The target is the chi subunit of DNA polymerase III from Gammaproteobacteria.

Target sequence: MTRIDFYVLADDTIEQQHIFACRLAQKASKQGHRVYIHTESEQQSKTLDDLLWAFSPTSFVPHTADKNECSSNPVYINHSGDPLNIHEVLINLSQQTPDCFGRFERLAELVNQNNAIKQAGRERFKFYKSRGYPLQTHKL

Starting minibinder sequence: MGEYKKIYKKQLEEFKKEYGLSDEIFDKMWDSAIKIVEKQYKITGELMSPKNFDKLAEHLVKKYRKQ

Structure prediction before any mutation:
Amino acid sequence: MTRIDFYVLADDTIEQQHIFACRLAQKASKQGHRVYIHTESEQQSKTLDDLLWAFSPTSFVPHTADKNECSSNPVYINHSGDPLNIHEVLINLSQQTPDCFGRFERLAELVNQNNAIKQAGRERFKFYKSRGYPLQTHKL
Amino acid sequence: MGEYKKIYKKQLEEFKKEYGLSDEIFDKMWDSAIKIVEKQYKITGELMSPKNFDKLAEHLVKKYRKQ
């Protein structure tokens, strides 16, 4: 059953939320896990693709937003909701529950202090709780 | 830090020559590459290493040849 971790950021900036997503992806990939970063849009996917090049001064996180390169990269970024053959770690940057979440061993939910983002996160938390998923909350 | 663009541009010019890239593709690669280098500096206080810039340049060649 998918294990769900909510990460609650202290600020309301999307930029810090994106950087935290990159750090999670780096950590998971260093542990040997394959990661799907689910985004809201093609624009957000491009932003994350670039940010994974930029967020760390000392390490390279192999990644792609191109489905044809997914097999050779531990981190895949897309807005379609199709995780291809990835089933280990899902990082949700959208404001909805990804339809594919139940296929994953772990789901990382990211929320911040922006009112709309926080409200949408509460609705997803209630949904997962009502379905009996293991939930944990990390206040950052 | 004013000289850093000159160093990265020279490195990217070697890729242009090696891969036979048009001026148009080179300009798109440069615009993308320098934005990422500057974003890294803003976030981390450090410029991109020559090794990581090579990886980024390889990625950008593949990206803009598809277009």
């Amino acid at each position: 059953m998918t294990r769900i971790d909510f990460y609650v950021l202290a600020d309301d900036t999307i930029e810090q939320q994106h950087i935290f997503a990159c750090r999670l992806a780096q950590k998971a990939s260093k542990q040997g896990h394959r990661v799907y970063i689910h985004t809201e849009s093609e624009q957000q996917s491009k932003t994350l693709d670039d940010l994974l090049w930029a967020f760390s001064p000392t390490s390279f996180v192999p990644h792609t937003a191109d489905k044809n390169e997914c097999s050779s990269n531990p981190v895949y970024i897309n807005h379609s909701g199709d995780p291809l053959n990835i089933h280990e770690v899902l990082i949700n940057l959208s404001q909805q529950t990804p339809d594919c979440f139940g296929r994953f061993e772990r789901l990382a939910e990211l929320v911040n202090q922006n009112n709309a983002i926080k409200q949408a996160g509460r609705e997803r938390f209630k949904f997962y709780k009502s379905r009996g998923y293991p939930l944990q909350t990390h206040k950052l | 830090m004013g000289e850093y663009k000159k160093i990265y541009k020279k490195q990217l010019e070697e890729f242009k020559k090696e891969y036979g890239l048009s001026d148009e593709i080179f300009d798109k690669m440069w615009d993308s590459a320098i934005k990422i280098v500057e974003k890294q500096y803003k976030i981390t206080g450090e410029l991109m290493s020559p090794k990581n810039f090579d990886k980024l340049a390889e990625h950008l060649v593949k990206k803009y040849r598809k277009q």

Every structure and binding outcome here is a computed prediction, not a measurement.

## Variant 1: Q40H

Q40, in the binder's second helix, rests against the target's A54. The short version for Q40H: binding is predicted to be worse than in the parent, here the starting design.

The histidine keeps that contact, hydrogen-bonds to the A54 backbone and reaches the target's P57, while binder E46 loses its own contact with P57. The ring may gain its place at a neighbor's expense. Q40 stays.

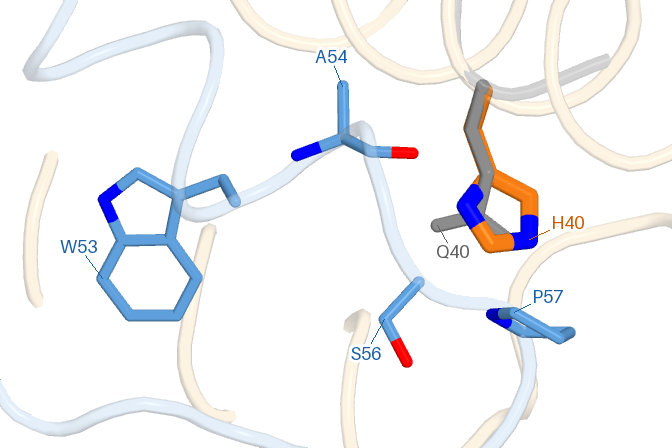
Q40H beside target W53, A54, S56 and P57, with the old side chain gray, the new one orange and target residues blue. These views use one predicted model apiece and draw its polar contacts as dashes; only those that persist from model to model count as bonds in the text.

## Variant 2: K39L and E46Q

Binder K39, in helix 2, touches target A54, and E46, in the following loop, lies against target P57. With K39L and E46Q together, predicted binding is better than the parent's.

L39 spreads across the target's D50, L51 and A54, while Q46 stays on P57. Binder K35 gains a salt bridge to target D50, and Q40 a hydrogen bond to the backbone of target S56. Leucine plausibly suits this partly nonpolar surface, though this comparison cannot separate the edits. Both are carried forward.

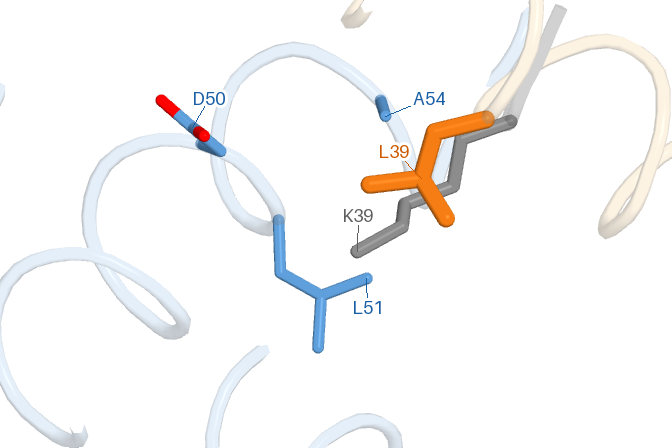
K39L with target D50, L51 and A54.

## Variant 3: K5E

K5, in the binder's first helix, has no lasting contact with the target. The predicted effect of K5E, judged against the parent, is an improvement.

E5 makes no steady contact either, and the hydrogen bond from binder Q40 to target S56 disappears, so the contacts do not explain the gain. Glutamate near a helix's amino terminus can stabilize it, which is one possibility. E5 is kept.

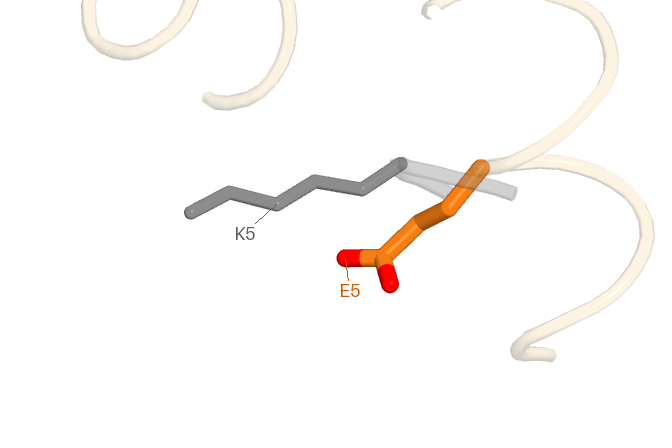
K5E, with no target residue near enough to be drawn.

## Variant 4: L39K

In the current parent, binder L39 sits against target L51 and A54, and L39K restores the original lysine. In short, binding is expected to weaken.

The lysine holds on to A54 but not L51. This reversal isolates position 39 and supports leucine as a contributor to the earlier gain, probably because its branched, nonpolar tip covers L51 in a way lysine does not. L39 stays.

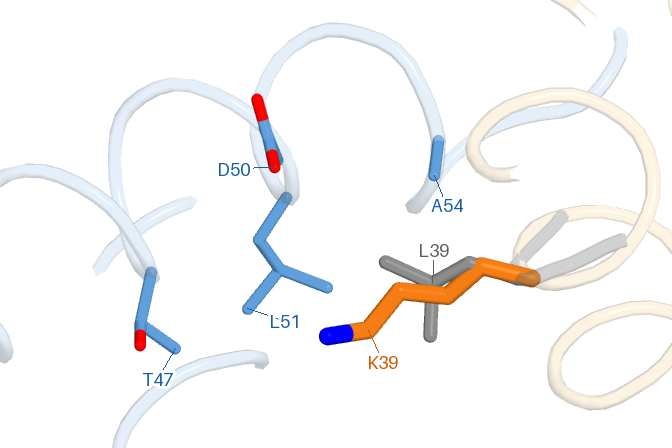
L39K with target T47, D50, L51 and A54.

## Variant 5: I36Y

I36, in binder helix 2, nestles against the target's D50 and W53. Set against the parent, the I36Y variant is predicted to bind far worse.

The tyrosine touches both residues and adds a hydrogen bond to D50. However, binder L39 loses target L51, and binder K55 loses W53. The large ring probably disturbs a close fit, at a cost that the hydrogen bond cannot repay. I36 is retained.

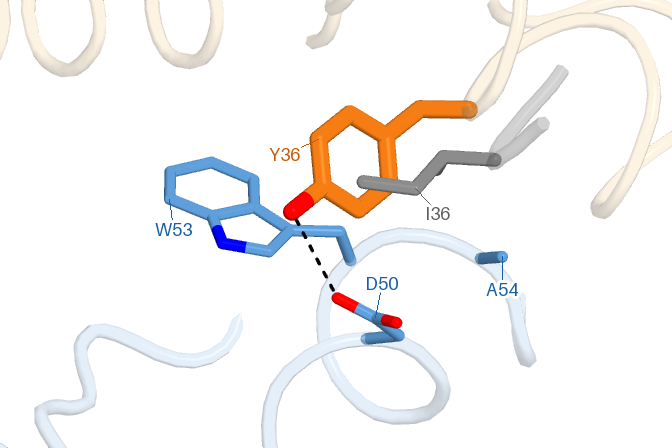
I36Y with target D50, W53 and A54.

## Variant 6: K55A

K55, in the binder's third helix, lies along two aromatic target residues, W53 and F60. The modelled effect of K55A on binding is a reduction.

Alanine still touches W53 but falls short of F60. Lysine offers a long hydrocarbon stem that can lie against rings, as well as a positive charge, and losing either could account for the result. The parent keeps K55.

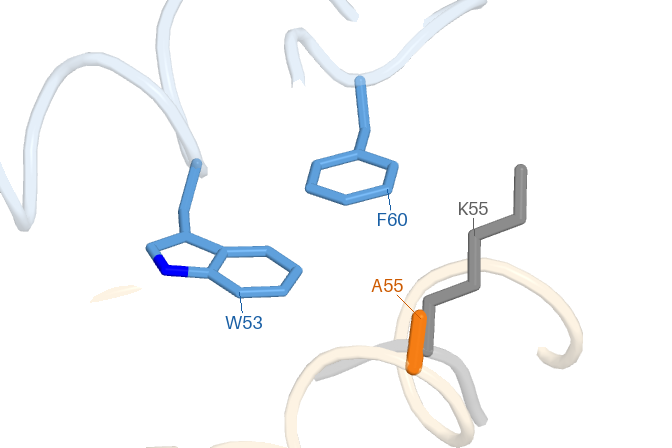
K55A with target W53 and F60.

## Variant 7: H59Y

One turn further along helix 3, binder H59 leans on target W53. The short version for H59Y: predicted binding is better.

Tyrosine preserves the W53 contact and extends to target D49, both touching it and forming a hydrogen bond. It seems well matched to a spot where an aromatic residue adjoins an acidic one, offering a ring to the first and a hydroxyl to the second. Y59 joins the parent.

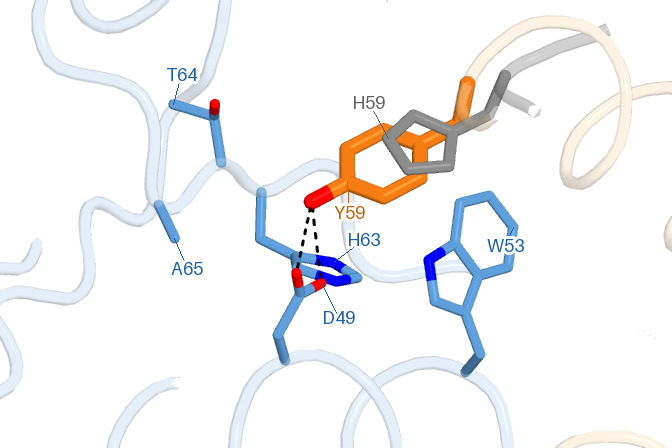
H59Y with target D49, W53, H63, T64 and A65.

## Variant 8: I36K

I36K puts a positive charge where the binder's isoleucine meets target D50 and W53. Compared with the parent, this variant's computed binding is far worse.

K36 forms a salt bridge with D50 and still touches W53, but its surroundings shift. Binder L39 and Q40 pick up target D50 and P57 respectively, while T44 loses target S56, K55 loses W53, and Y59 loses its hydrogen bond to target D49. As with tyrosine, a polar bond to D50 appears a poor exchange for isoleucine's compact, nonpolar shape. I36 stays.

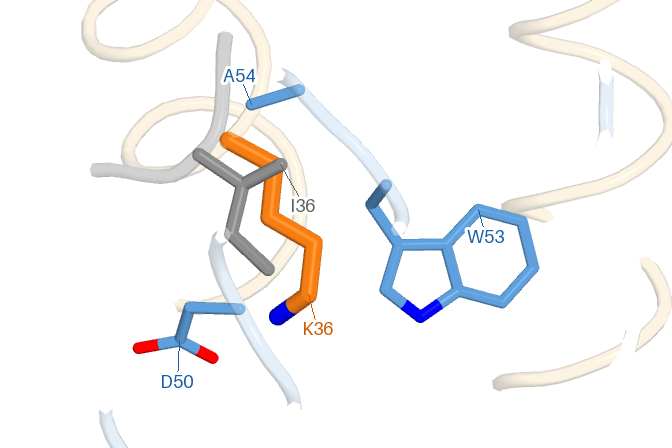
I36K with target D50, W53 and A54.

## Variant 9: Y59F

Binder Y59 touches target W53 and D49 and hydrogen-bonds to the latter, and Y59F removes only its hydroxyl. The predicted effect on binding is a large reduction.

F59 contacts W53 alone. Binder K35, L39 and Q40 gain contacts with target D50 or A54, but T44 loses target S56, K55 loses W53, and K66 loses its salt bridge to target D66. Since histidine also lacked the D49 bond and ranked below tyrosine, that bond probably helps hold helix 3 in position. Y59 is retained.

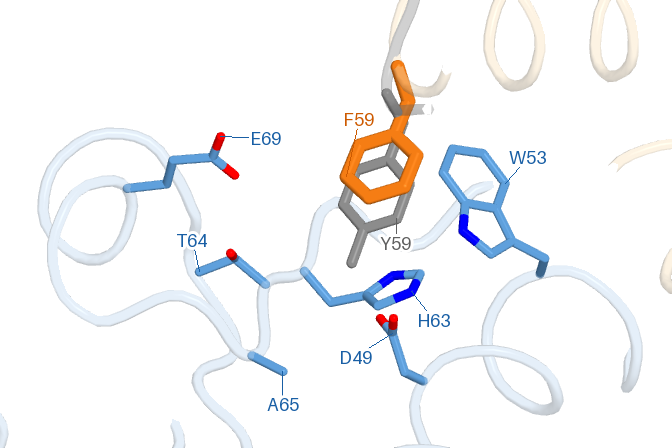
Y59F with target D49, W53, H63, T64, A65 and E69.

## Variant 10: I36Q and M48K

This variant pairs I36Q, at the binder's contact with target D50 and W53, with M48K, at a loop residue that only grazes W53. In brief, binding is predicted to be far worse.

The model finds no reliable placement for the binder, so new contacts cannot be read. Both edits make a nonpolar side chain near W53 polar. The result agrees with the other replacements of I36, but either edit could be responsible. Neither is kept.

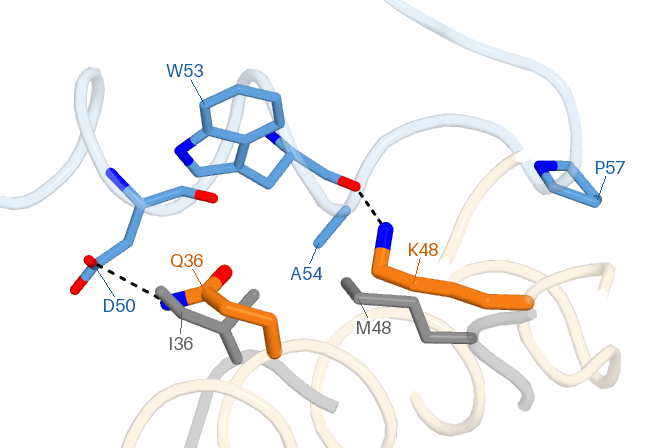
I36Q and M48K with target D50, W53, A54 and P57.

## Variant 11: M48A and K55W

M48A shortens the binder methionine that brushes target W53, while K55W enlarges the residue lying on target W53 and F60. Against the parent, the pair's predicted binding is judged far worse.

The binder's position is again too uncertain to interpret. Tryptophan may be too bulky beside the target's rings, or methionine may support the binder's own fold, and the two effects cannot be separated. The parent is unchanged.

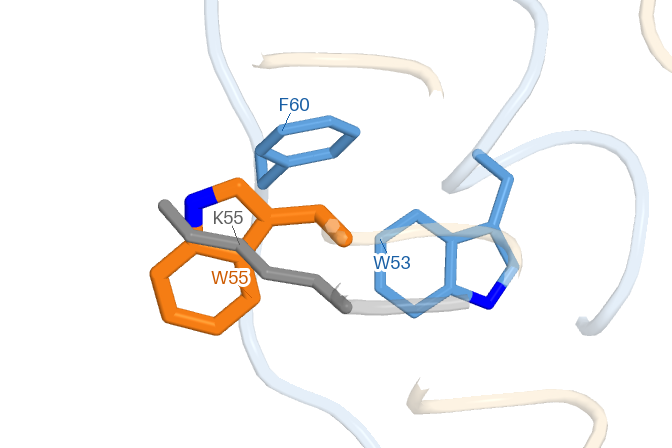
K55W with target W53 and F60.

## Variant 12: L39M and K63Y

Binder L39 covers target L51 and A54, and K63, in helix 3, has only a marginal contact with target D49. The computed effect of L39M with K63Y is a large reduction in binding.

No dependable bound arrangement emerges. Methionine lacks leucine's branching, and tyrosine removes a positive charge near an acidic target residue, but neither explanation is tested alone. L39 and K63 both stay.

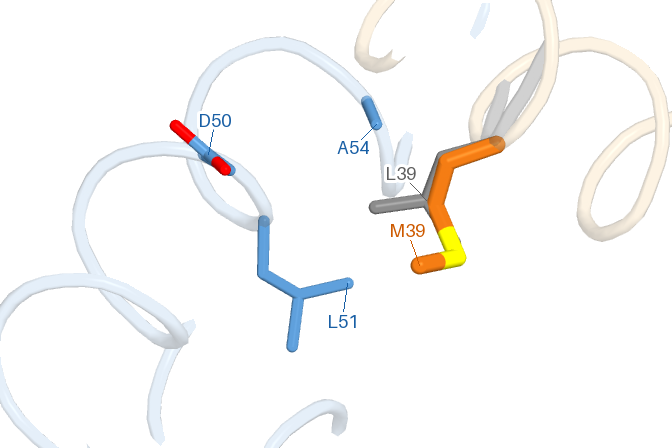
L39M with target D50, L51 and A54, the variant being laid onto the earlier design's pose.

## Variant 13: K42R and Q46Y

Binder K42, in helix 2, makes no steady target contact, while loop residue Q46 touches target P57. The short version for K42R with Q46Y: better binding is expected.

R42 forms a salt bridge with target E15, and Y46 lies against P57. Binder K35 and L39 also engage target D50, by a salt bridge and by packing respectively. Arginine's broad charged group pairs well with carboxylates, and aromatic rings often stack well on proline, so either edit or both may help. Both enter the parent.

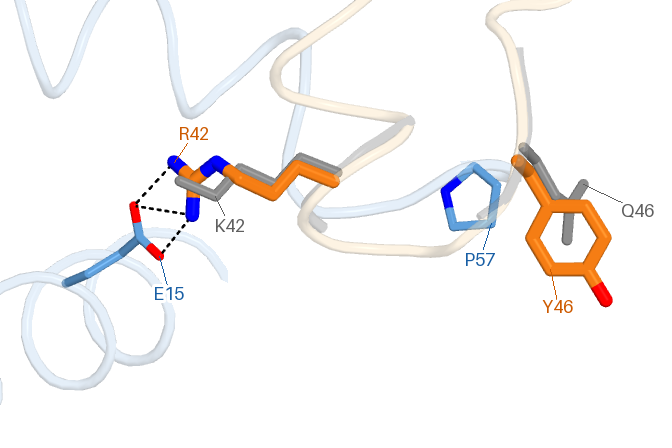
Q46Y and K42R with target E15 and P57.

## Variant 14: L21V and S32H

Neither L21, in a binder loop, nor S32, in helix 2, has a persistent contact with the target. The variant carrying L21V and S32H is predicted to bind better than the parent.

H32 hydrogen-bonds to target D50, V21 still makes no steady contact, and binder K62 gains a salt bridge to target E69. Histidine may help by reaching D50 while leaving I36 in place, although an indirect contribution from V21 cannot be excluded. Both edits are carried forward.

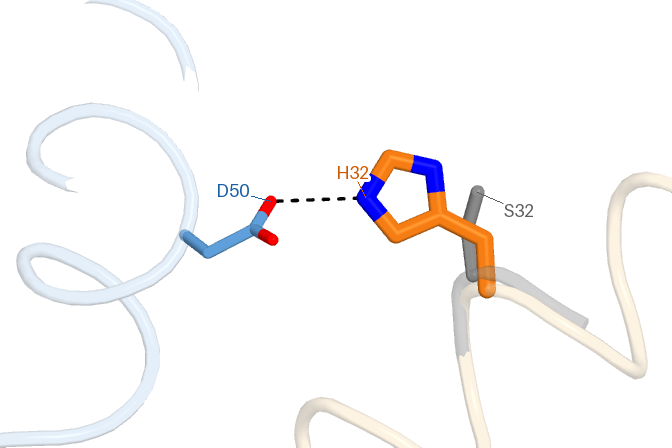
S32H with target D50.

## Variant 15: H32R and R42N

Binder H32 hydrogen-bonds to target D50, and R42 pairs with target E15. The effect of H32R with R42N, judged against the parent, is a predicted reduction in binding.

R32 forms salt bridges with the target's D49 and D50 and touches the target's K46, while binder I43 gains a contact with target F55. N42, however, has no steady partner. Losing the E15 bridge may outweigh these gains, or arginine may sit uneasily beside the positive K46. Both edits are dropped.

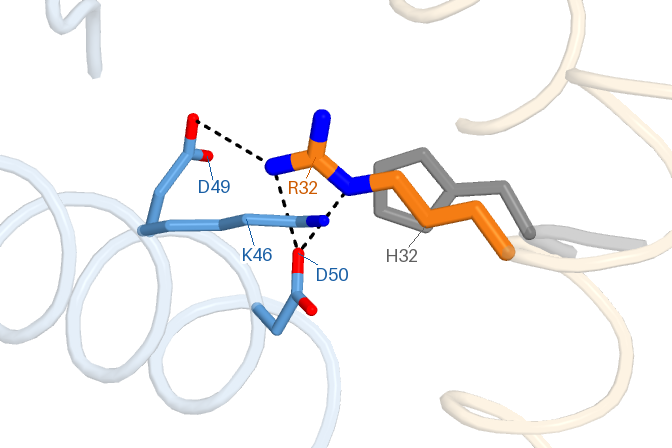
H32R with target K46, D49 and D50.

## Variant 16: K55V

K55V places a short, branched side chain where the binder's lysine lies across target W53 and F60. Compared with the parent, its modelled binding is worse.

Valine touches both rings, and binder Q40 gains hydrogen bonds to the backbone of target A54 and S56. Yet binder Y59 no longer packs against target D49, and K62 loses its bridge to target E69. Taken with alanine, this suggests that lysine's length or charge matters beyond simply touching the rings. K55 stays.

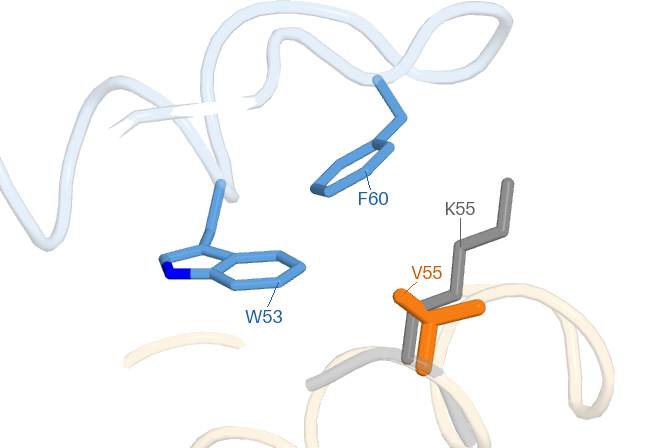
K55V with target W53 and F60.

## What the target wants

The best design overall is variant 14, which differs from the start by K5E, L21V, S32H, K39L, K42R, E46Y and H59Y. It is predicted to bind far better than the start, with a confidently modelled interface.

Final sequence: MGEYEKIYKKQLEEFKKEYGVSDEIFDKMWDHAIKIVELQYRITGYLMSPKNFDKLAEYLVKKYRKQ

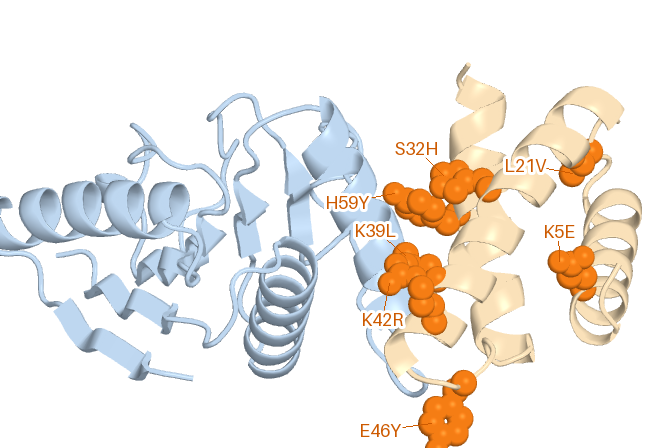
The whole final complex, with the target pale blue, the binder pale orange and side chains that differ from the start as orange spheres.

The predictions favor close packing around target W53, supplied by binder I36, K55, L56 and Y59. Position 36 does best with compact, nonpolar isoleucine, 55 with long, flexible lysine, and 59 with a ring whose hydroxyl reaches target D49. Nearby, leucine is preferred at binder position 39 to cover target L51 and A54, and glutamine over histidine at 40. Binder I43 meets target I19, while T44 and Y46 flank target P57.

Around this center, the favored design answers the target's acidic residues with hydrogen-bond donors and positive charges: binder H32 to D50, R42 to E15, K63 to D49, K62 to E69, and K66 to D66 and E69. None of these is tested by a single edit, so their individual worth is less certain.

The predictions argue against bulky or charged replacements for binder I36, against shortening K55, and against removing the hydroxyl of Y59. Added polar bonds appear to be favored only when the packing around them survives.